# Editing a nanobody against a bacterial phasin family protein

Target, a bacterial phasin family protein (possibly one domain of it): MAEQEKPKEEKTRRDNFWESMGKTFHTAATGAQRYTRLVQKKIDLATTQRKIPAVHGELGKLIDDLHAQGETRFLENTEVVELLGKLDHLRQTVATIEKEMEEVKKKESANPEDASTH

Starting binder, a 115-residue nanobody (VHH): QVQLQESGGGLVQAGGSLRLSCAVSGITASTYFMYWYRQAPGKQRELVAIILPNGFILYADSAKGRFTISRDNTKNTVYLQMDNLKPEDTAVYYCNAVKGSDKYWGQGTQVTVSS

Co-folded model of the target and the binder:
Amino acid sequence: MAEQEKPKEEKTRRDNFWESMGKTFHTAATGAQRYTRLVQKKIDLATTQRKIPAVHGELGKLIDDLHAQGETRFLENTEVVELLGKLDHLRQTVATIEKEMEEVKKKESANPEDASTH
Amino acid sequence: QVQLQESGGGLVQAGGSLRLSCAVSGITASTYFMYWYRQAPGKQRELVAIILPNGFILYADSAKGRFTISRDNTKNTVYLQMDNLKPEDTAVYYCNAVKGSDKYWGQGTQVTVSS
Repeated sequence: MAEQEKPKEEKTRRDNFWESMGKTFHTAATGAQRYTRLVQKKIDLATTQRKIPAVHGELGKLIDDLHAQGETRFLENTEVVELLGKLDHLRQTVATIEKEMEEVKKKESANPEDASTH
Repeated sequence: QVQLQESGGGLVQAGGSLRLSCAVSGITASTYFMYWYRQAPGKQRELVAIILPNGFILYADSAKGRFTISRDNTKNTVYLQMDNLKPEDTAVYYCNAVKGSDKYWGQGTQVTVSS
């Protein structure tokens, strides 16, 4: 009865396989998370930008109605001021999303591809 | 019951600074649209600055770059910091609180800027 333990070589090969597979999945998952994040930011940007014309329409109708009533002191009307505040917030949100997208793009440029090839 | 009390006015040389306060009681200032207006003798009341409940701020063109509106919620007080004052800024300054149909006015504080 001369059976030896399974070779360390076999155990080492299995350990390396799982380590390599774990690294591969981790790298792919990280790349997919960045891509998903950028796509979500593009969606958020477009969604936010579409709201601006709608608020312009609300404001234009309100100004038109007030003017028809003889009102000329528009900024004393709290509905006017509230809509102007909403526009400011939407514009700030657009600027924030644009900055965040530029930061993502900078990271891609700084590390354009470690796998530049074999 | 609701009272808006302005203070901090006075006589100042052109180029000087003043800080106006609007002490509010009977309501919570942070839930109201808070306005600063001014009125010079013989002229119509004119908007100076607005602060909304959410903190959004607007200035009249005459105030931009020189005046700063702010609110201290712990003191229930609204401020107007006025820098680089000009003789044209001479007026009685009023604070005004608006929410829906609720409108309240202070009694005003005189600001006089000498040349």

The site was a mostly helical stretch of the target from R73 to D88, with hydrophobic L75, V81 and L84 set among acidic E76, E82 and D88. From the binder's CDR2, I50, L52 and L58 gathered around target V81, while F56 lay across target L84, G85 and D88. In CDR1, F33 covered target T78, V81 and E82, and Y35 hydrogen-bonded to the backbone of target E76. CDR3 placed V98 against target T78.

In the binder's framework, Y37 touched target E76 and L47 touched target L75. Binder R45 formed a salt bridge with target E76 and a backbone hydrogen bond to target R73, whose like charge sat nearby.

Numbering is sequential along each chain and follows no antibody scheme. All structures and binding effects here were predicted by a model, and experiments might show something different.

## CDR1 and CDR2 around target V81

The first mutant carried L58H, replacing a CDR2 leucine that rested on target V81. Its predicted affinity was far lower than that of the starting design. The model could not place it reliably on the target, so its contacts were unknown. A polar ring probably suited this hydrophobic spot less well than leucine. The starting design remained the current lead.

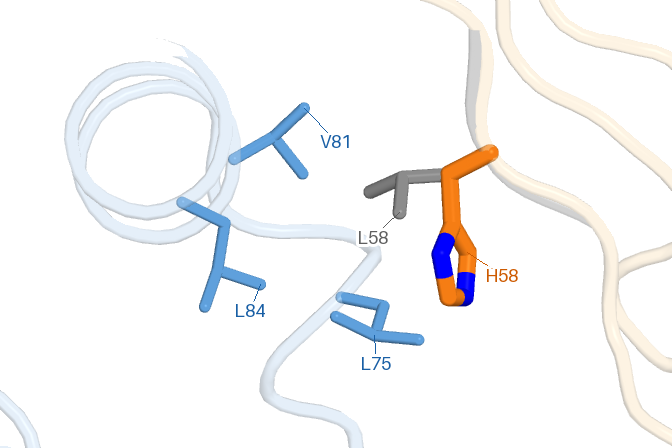
Binder L58H overlaid on the earlier pose near target L75, V81 and L84, with the old side chain gray, the new one orange and target residues blue. In every panel, a dashed line is a polar contact in that particular model; the text goes by what most predictions agree on, which may be fewer bonds.

Next came F33H+Y35R+I57T. Binder F33 had covered target T78, V81 and E82, Y35 had leaned on target E76 and bonded to its backbone, and I57 in CDR2 had no consistent contact. Predicted affinity increased, and this mutant became the current lead.

H33 still touched target T78 and E82 and added a hydrogen bond to E82. R35 kept both interactions with target E76, while binder R45 lost its backbone bond to target R73. A hydrogen-bonding ring and a positive charge plausibly suited these glutamates, although no single edit could be credited.

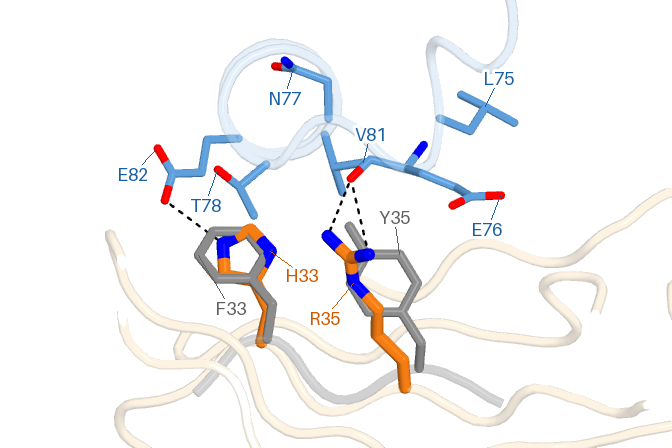
Binder F33H+Y35R with target E76, T78, V81 and E82.

T31R changed a CDR1 threonine that made no lasting contact with the target. The edit appeared to have little effect on modelled binding. Arginine found no partner either, suggesting that its charge was too far from the acidic residues to matter. It was not kept.

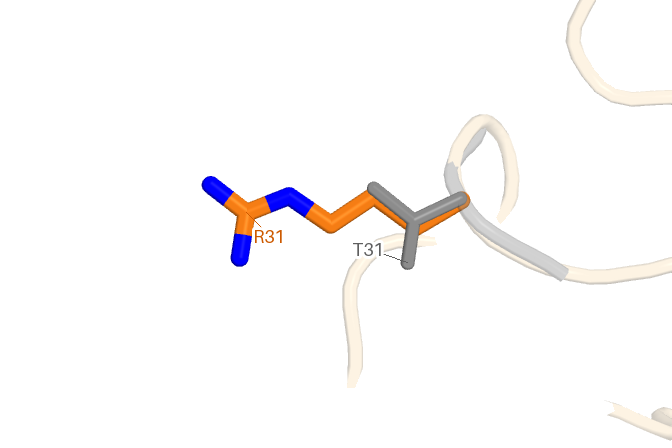
Binder T31R, with no target residue near enough to draw.

L52A shortened a CDR2 leucine that lay against target V81. The computed interaction gained strength over the current lead, and the edit was carried forward. A52 only grazed target V81, and binder L58 lost a contact it had been making with target L75. These losses did not explain the gain, though leucine may have fitted awkwardly at position 52.

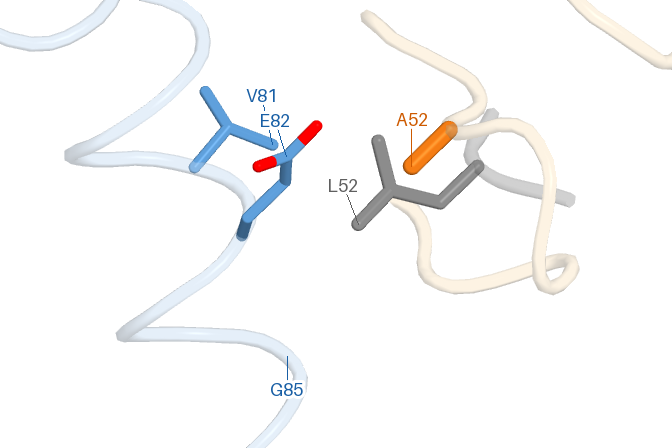
Binder L52A with target V81, E82 and G85.

M34I altered the CDR1 residue between H33 and R35, which had no regular target contact itself. Predicted affinity was similar to that of the current lead. Isoleucine also stayed clear of the target, probably because this position faces into the nanobody's fold. The lead kept M34.

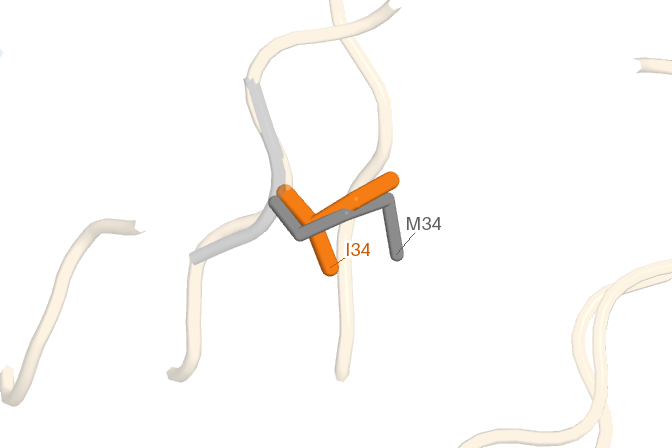
Binder M34I, with no target residue within drawing range.

## The helix face from target V81 to D88

R35N+I50L+F56Y changed three interface residues. Binder R35 had bonded to the backbone of target E76, I50 had touched target V81, and F56 had spanned target V81, L84, G85 and D88. Expected affinity decreased sharply, and the mutant was dropped. No dependable binding arrangement emerged. Shorter reach at 35, altered branching at 50 or the added hydroxyl at 56 could each have contributed.

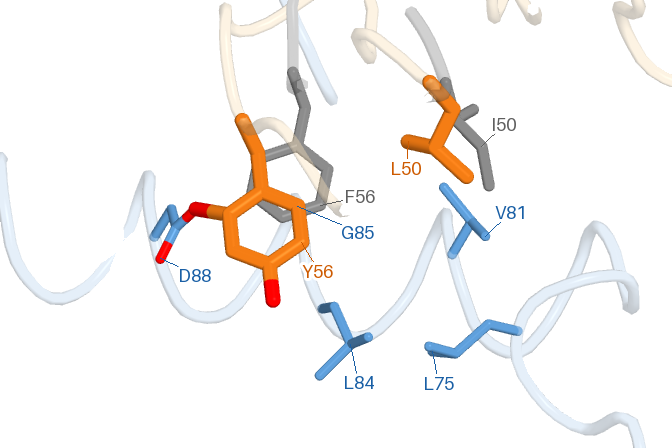
Binder I50L+F56Y with target L75, V81, L84, G85 and D88.

F56N alone exchanged the ring lying over target V81, L84, G85 and D88 for a small amide. It appeared to impair predicted binding severely and was discarded. The mutant's position on the target was uncertain. Because glycine has no side chain, target G85 likely leaves a shallow hollow that a flat, hydrophobic ring can cover and asparagine cannot.

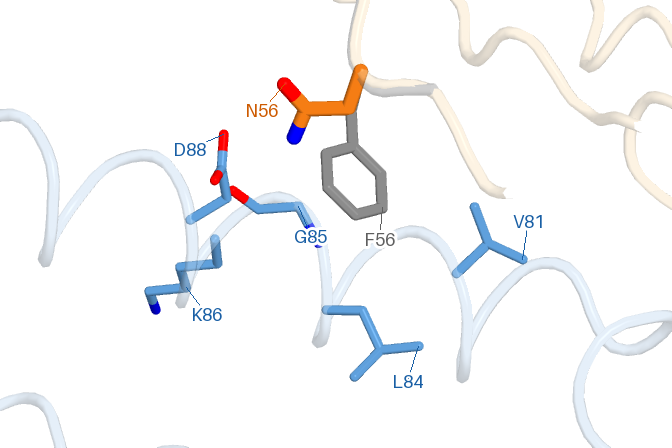
Binder F56N overlaid on the earlier pose near target V81, L84, G85 and D88.

F56I+L58G replaced the same ring along with the leucine beside target V81. The modelled interaction lost much of its strength against the current lead, which stayed in place. No trustworthy complex was obtained. Isoleucine kept position 56 hydrophobic but lacked a flat face, and glycine removed the side chain at 58, so either may have left the helix poorly covered.

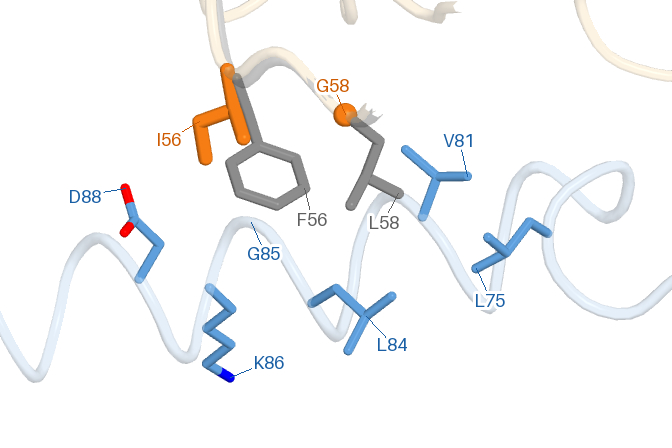
Binder F56I+L58G overlaid on the earlier pose near target L75, V81, L84, G85 and D88.

In H33V+I50W+F56W, the edits fell on the histidine bonded to target E82, the isoleucine on target V81 and the ring over target G85. Predicted affinity was far lower than the current lead's, and none was kept. The model settled on no clear placement. Valine could not supply histidine's side-chain hydrogen bond, and two tryptophans may have crowded the helix, but these effects were not separated.

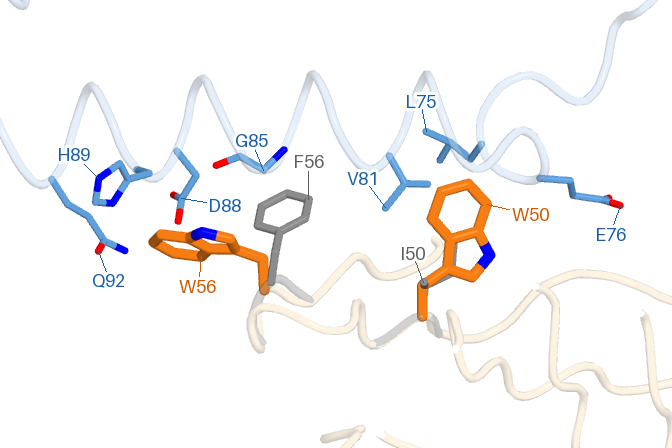
Binder I50W+F56W overlaid on the earlier pose near target L75, V81, G85 and D88.

I50M+F56K again changed two CDR2 residues that shared target V81. Computed affinity fell steeply, and the pair was set aside. The new contacts could not be assigned. Lysine might in principle have paired with target D88, but two flexible chains, one of them charged, probably matched the helix less well than isoleucine and phenylalanine.

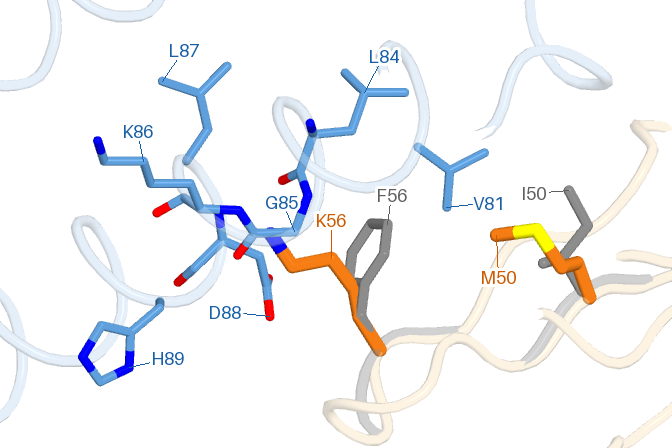
Binder I50M+F56K overlaid on the earlier pose near target V81, L84, G85 and D88.

## Loop positions at the edge of the site

T28I replaced a CDR1 threonine that lay outside the interface. It appeared to leave predicted binding about unchanged and was not adopted. Isoleucine made no persistent contact either, so its added hydrophobic surface presumably had nothing on the target to rest against.

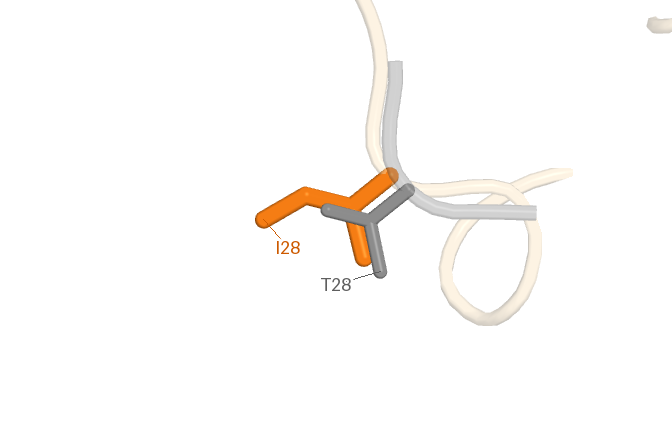
Binder T28I, with no target residue close enough to show.

M34I+N54S combined the earlier CDR1 edit with one in CDR2. Neither old residue had consistently touched the target. The predicted interaction gained strength over the current lead, and both edits were carried forward. I34 and S54 also lacked stable target contacts, leaving the gain unexplained. Since M34I alone had been neutral, N54S or the combination was the likely source, perhaps through the shape of the CDR2 turn.

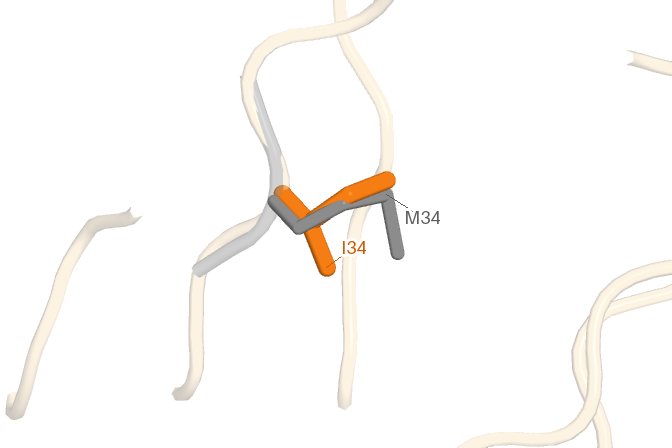
The binder's M34I edit from M34I+N54S, with no target residue near enough to draw.

A52V+P53N changed adjacent CDR2 residues that brushed target V81 and E82, respectively. Predicted affinity was far lower than that of the current lead, so both were dropped. V52 still only grazed target V81, and N53 made no sustained contact. So small a change in contacts hardly accounted for the loss. Proline may have held the loop in shape, although its edit was not tested alone.

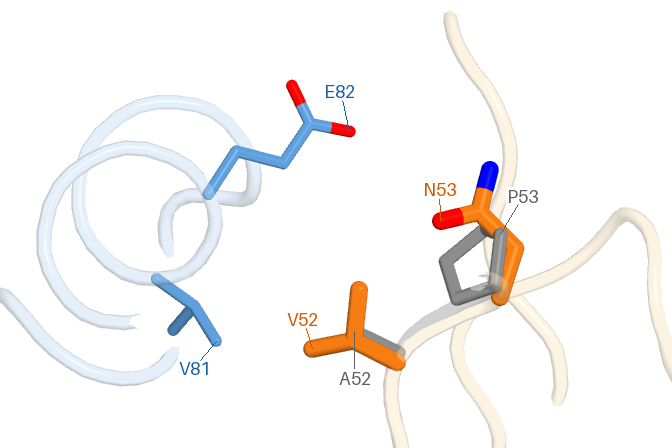
Binder A52V+P53N with target V81 and E82.

## The target's glutamates and the hydrophobic patch beside them

R35N was then tried alone, replacing the arginine bonded to the backbone of target E76. Expected affinity decreased greatly, and R35 stayed. The mutant could not be positioned with any certainty. Tyrosine and arginine had both reached that backbone, so asparagine was probably too short, and losing a positive charge near a glutamate may have added to the cost.

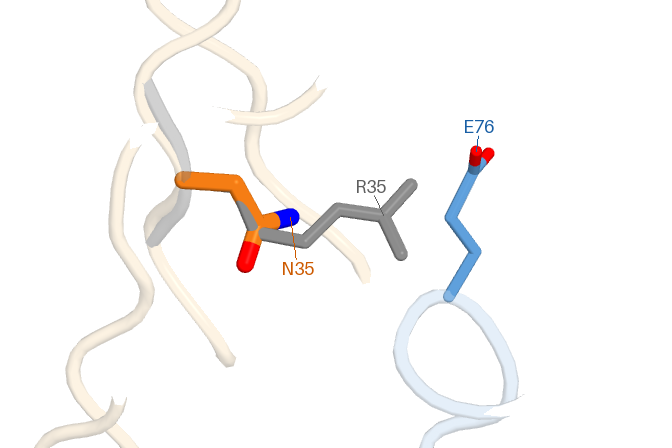
Binder R35N overlaid on the earlier pose beside target E76.

H33Y+R35H+F56W altered the binder's hydrogen-bond partners for target E82 and the E76 backbone, along with the ring over target G85. The edits appeared to impair modelled binding heavily and were not retained. There was no reliable structure to inspect. Larger rings at 33 and 56 or shorter reach at 35 were all plausible causes.

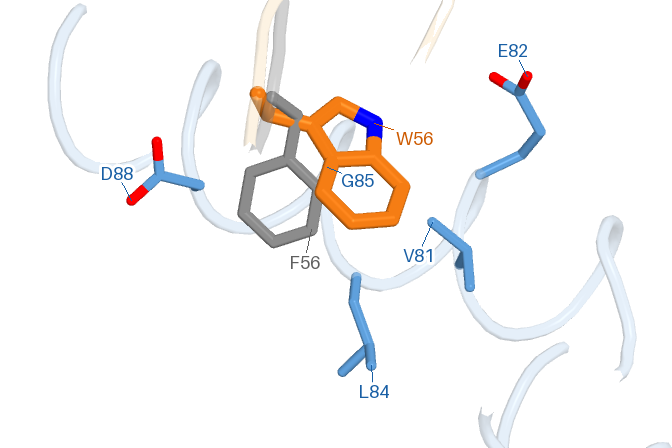
Binder F56W from this mutant, overlaid on the earlier pose near target V81, E82, L84, G85 and D88.

A52I enlarged the alanine that only just reached target V81. The computed interaction kept roughly the strength of the current lead, which retained A52. I52 sat against target V81 and E82, and binder R35 gained packing with target E76. The added contact brought no predicted benefit, suggesting that position 52 could accept some bulk but did not need it.

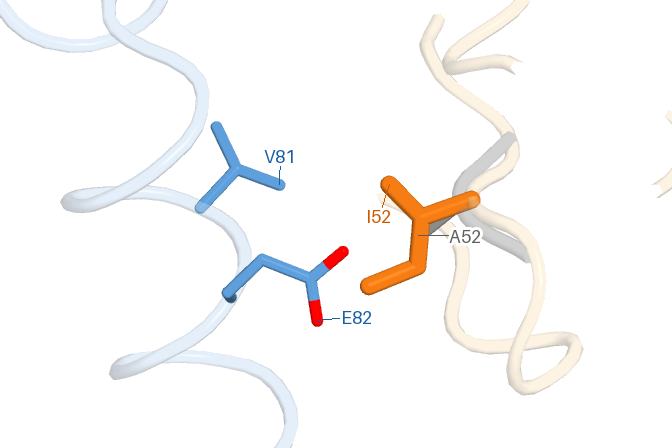
Binder A52I with target V81 and E82.

L58F replaced a leucine that, in the current lead, lightly touched target L75 and L84. Predicted affinity was lower, and L58 was kept. The new ring did settle against target L75, so lack of contact was not the explanation. As with histidine earlier, a rigid ring may have fitted this position less well than leucine.

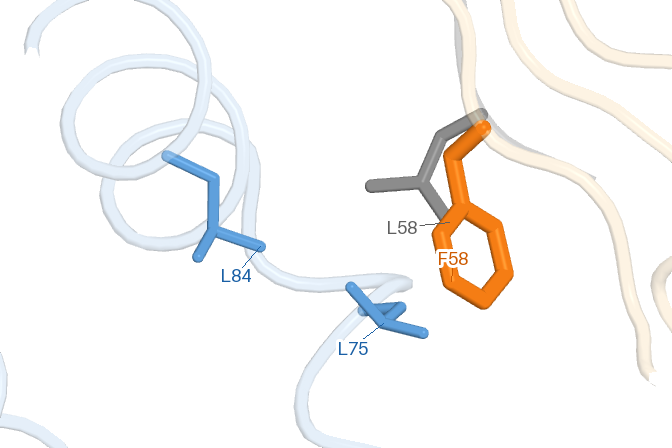
Binder L58F with target L75 and L84.

I50F+L58H changed the isoleucine on target V81 and the leucine near target L75 and L84. Modelled affinity decreased sharply, and the current lead stood. No convincing bound arrangement was found. L58H alone had caused a large predicted loss in the starting design and may have been enough here, leaving the effect of I50F unknown.

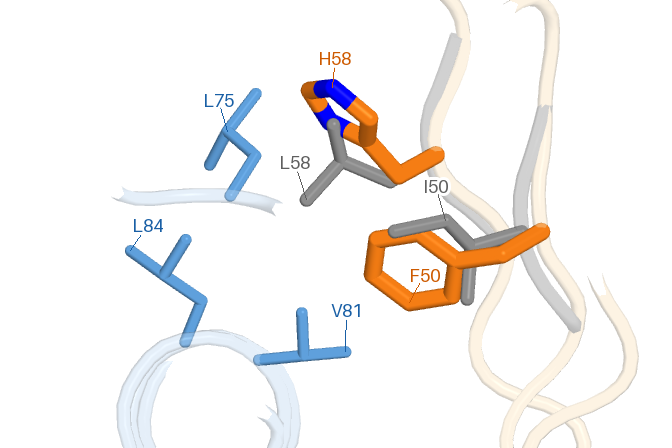
Binder I50F+L58H overlaid on the earlier pose near target L75, V81 and L84.

H33S+F56M+V98T edited all three CDRs. Binder H33 had contacted target T78, V81 and E82, F56 had covered the helix around target G85, and V98 had rested on target T78. The combination appeared to impair predicted binding severely and was dropped. Its placement was too uncertain to read contacts from. Removing two rings and making position 98 more polar could each have weakened the packing.

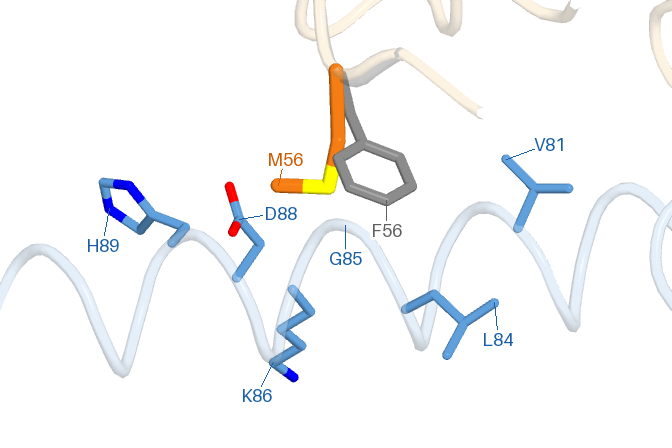
Binder F56M from this mutant, overlaid on the earlier pose near target V81, L84, G85 and D88.

## The whole interface

The best design overall was the lead established by M34I+N54S, which differed from the start by F33H+M34I+Y35R+L52A+N54S+I57T. Its predicted binding was far better than the starting design's, and its interface was modelled with moderate confidence.

Final binder: QVQLQESGGGLVQAGGSLRLSCAVSGITASTYHIRWYRQAPGKQRELVAIIAPSGFTLYADSAKGRFTISRDNTKNTVYLQMDNLKPEDTAVYYCNAVKGSDKYWGQGTQVTVSS

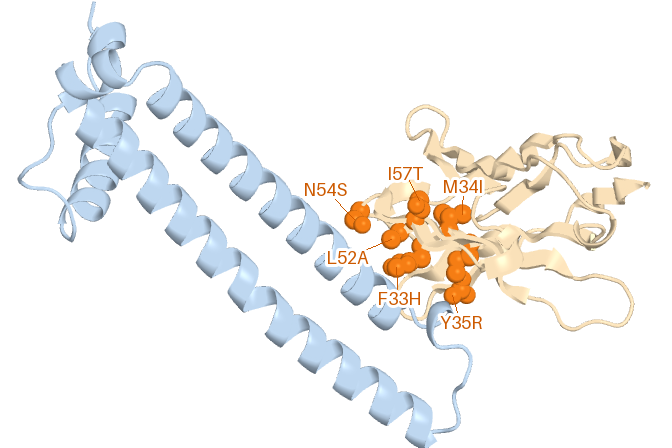
The final complex, with the target pale blue, the binder pale orange and side chains that differ from the start as orange spheres.

The predictions favored a binder that covered the target's hydrophobic helix face and offered hydrogen bonds to the glutamates beside it. On the polar side, binder H33 lay over target T78, V81 and E82 and bonded to E82. Binder R35 reached the backbone of target E76, and binder Y37 both touched and hydrogen-bonded to that residue. This pointed to a compact polar ring at 33 and a long hydrogen-bond donor at 35, although their benefit was seen only together and alongside I57T.

On the hydrophobic side, the predictions favored keeping binder F56 across target V81, L84, G85 and D88, and keeping leucine at binder position 58. Binder I50 on target V81 and binder V98 on target T78 completed the interface with branched hydrophobic side chains, though neither was edited alone. Alanine was enough at binder position 52, where isoleucine did about as well and leucine less well.

The clearest things to avoid in the binder were a short amide at 35 or 56 and a ring at 58. Every mutant that replaced F56 was predicted to bind far worse, though most carried other edits, and the one that removed P53 also fared badly. Adding charge or hydrophobic surface away from the target, at binder positions 31 and 28, brought no predicted gain.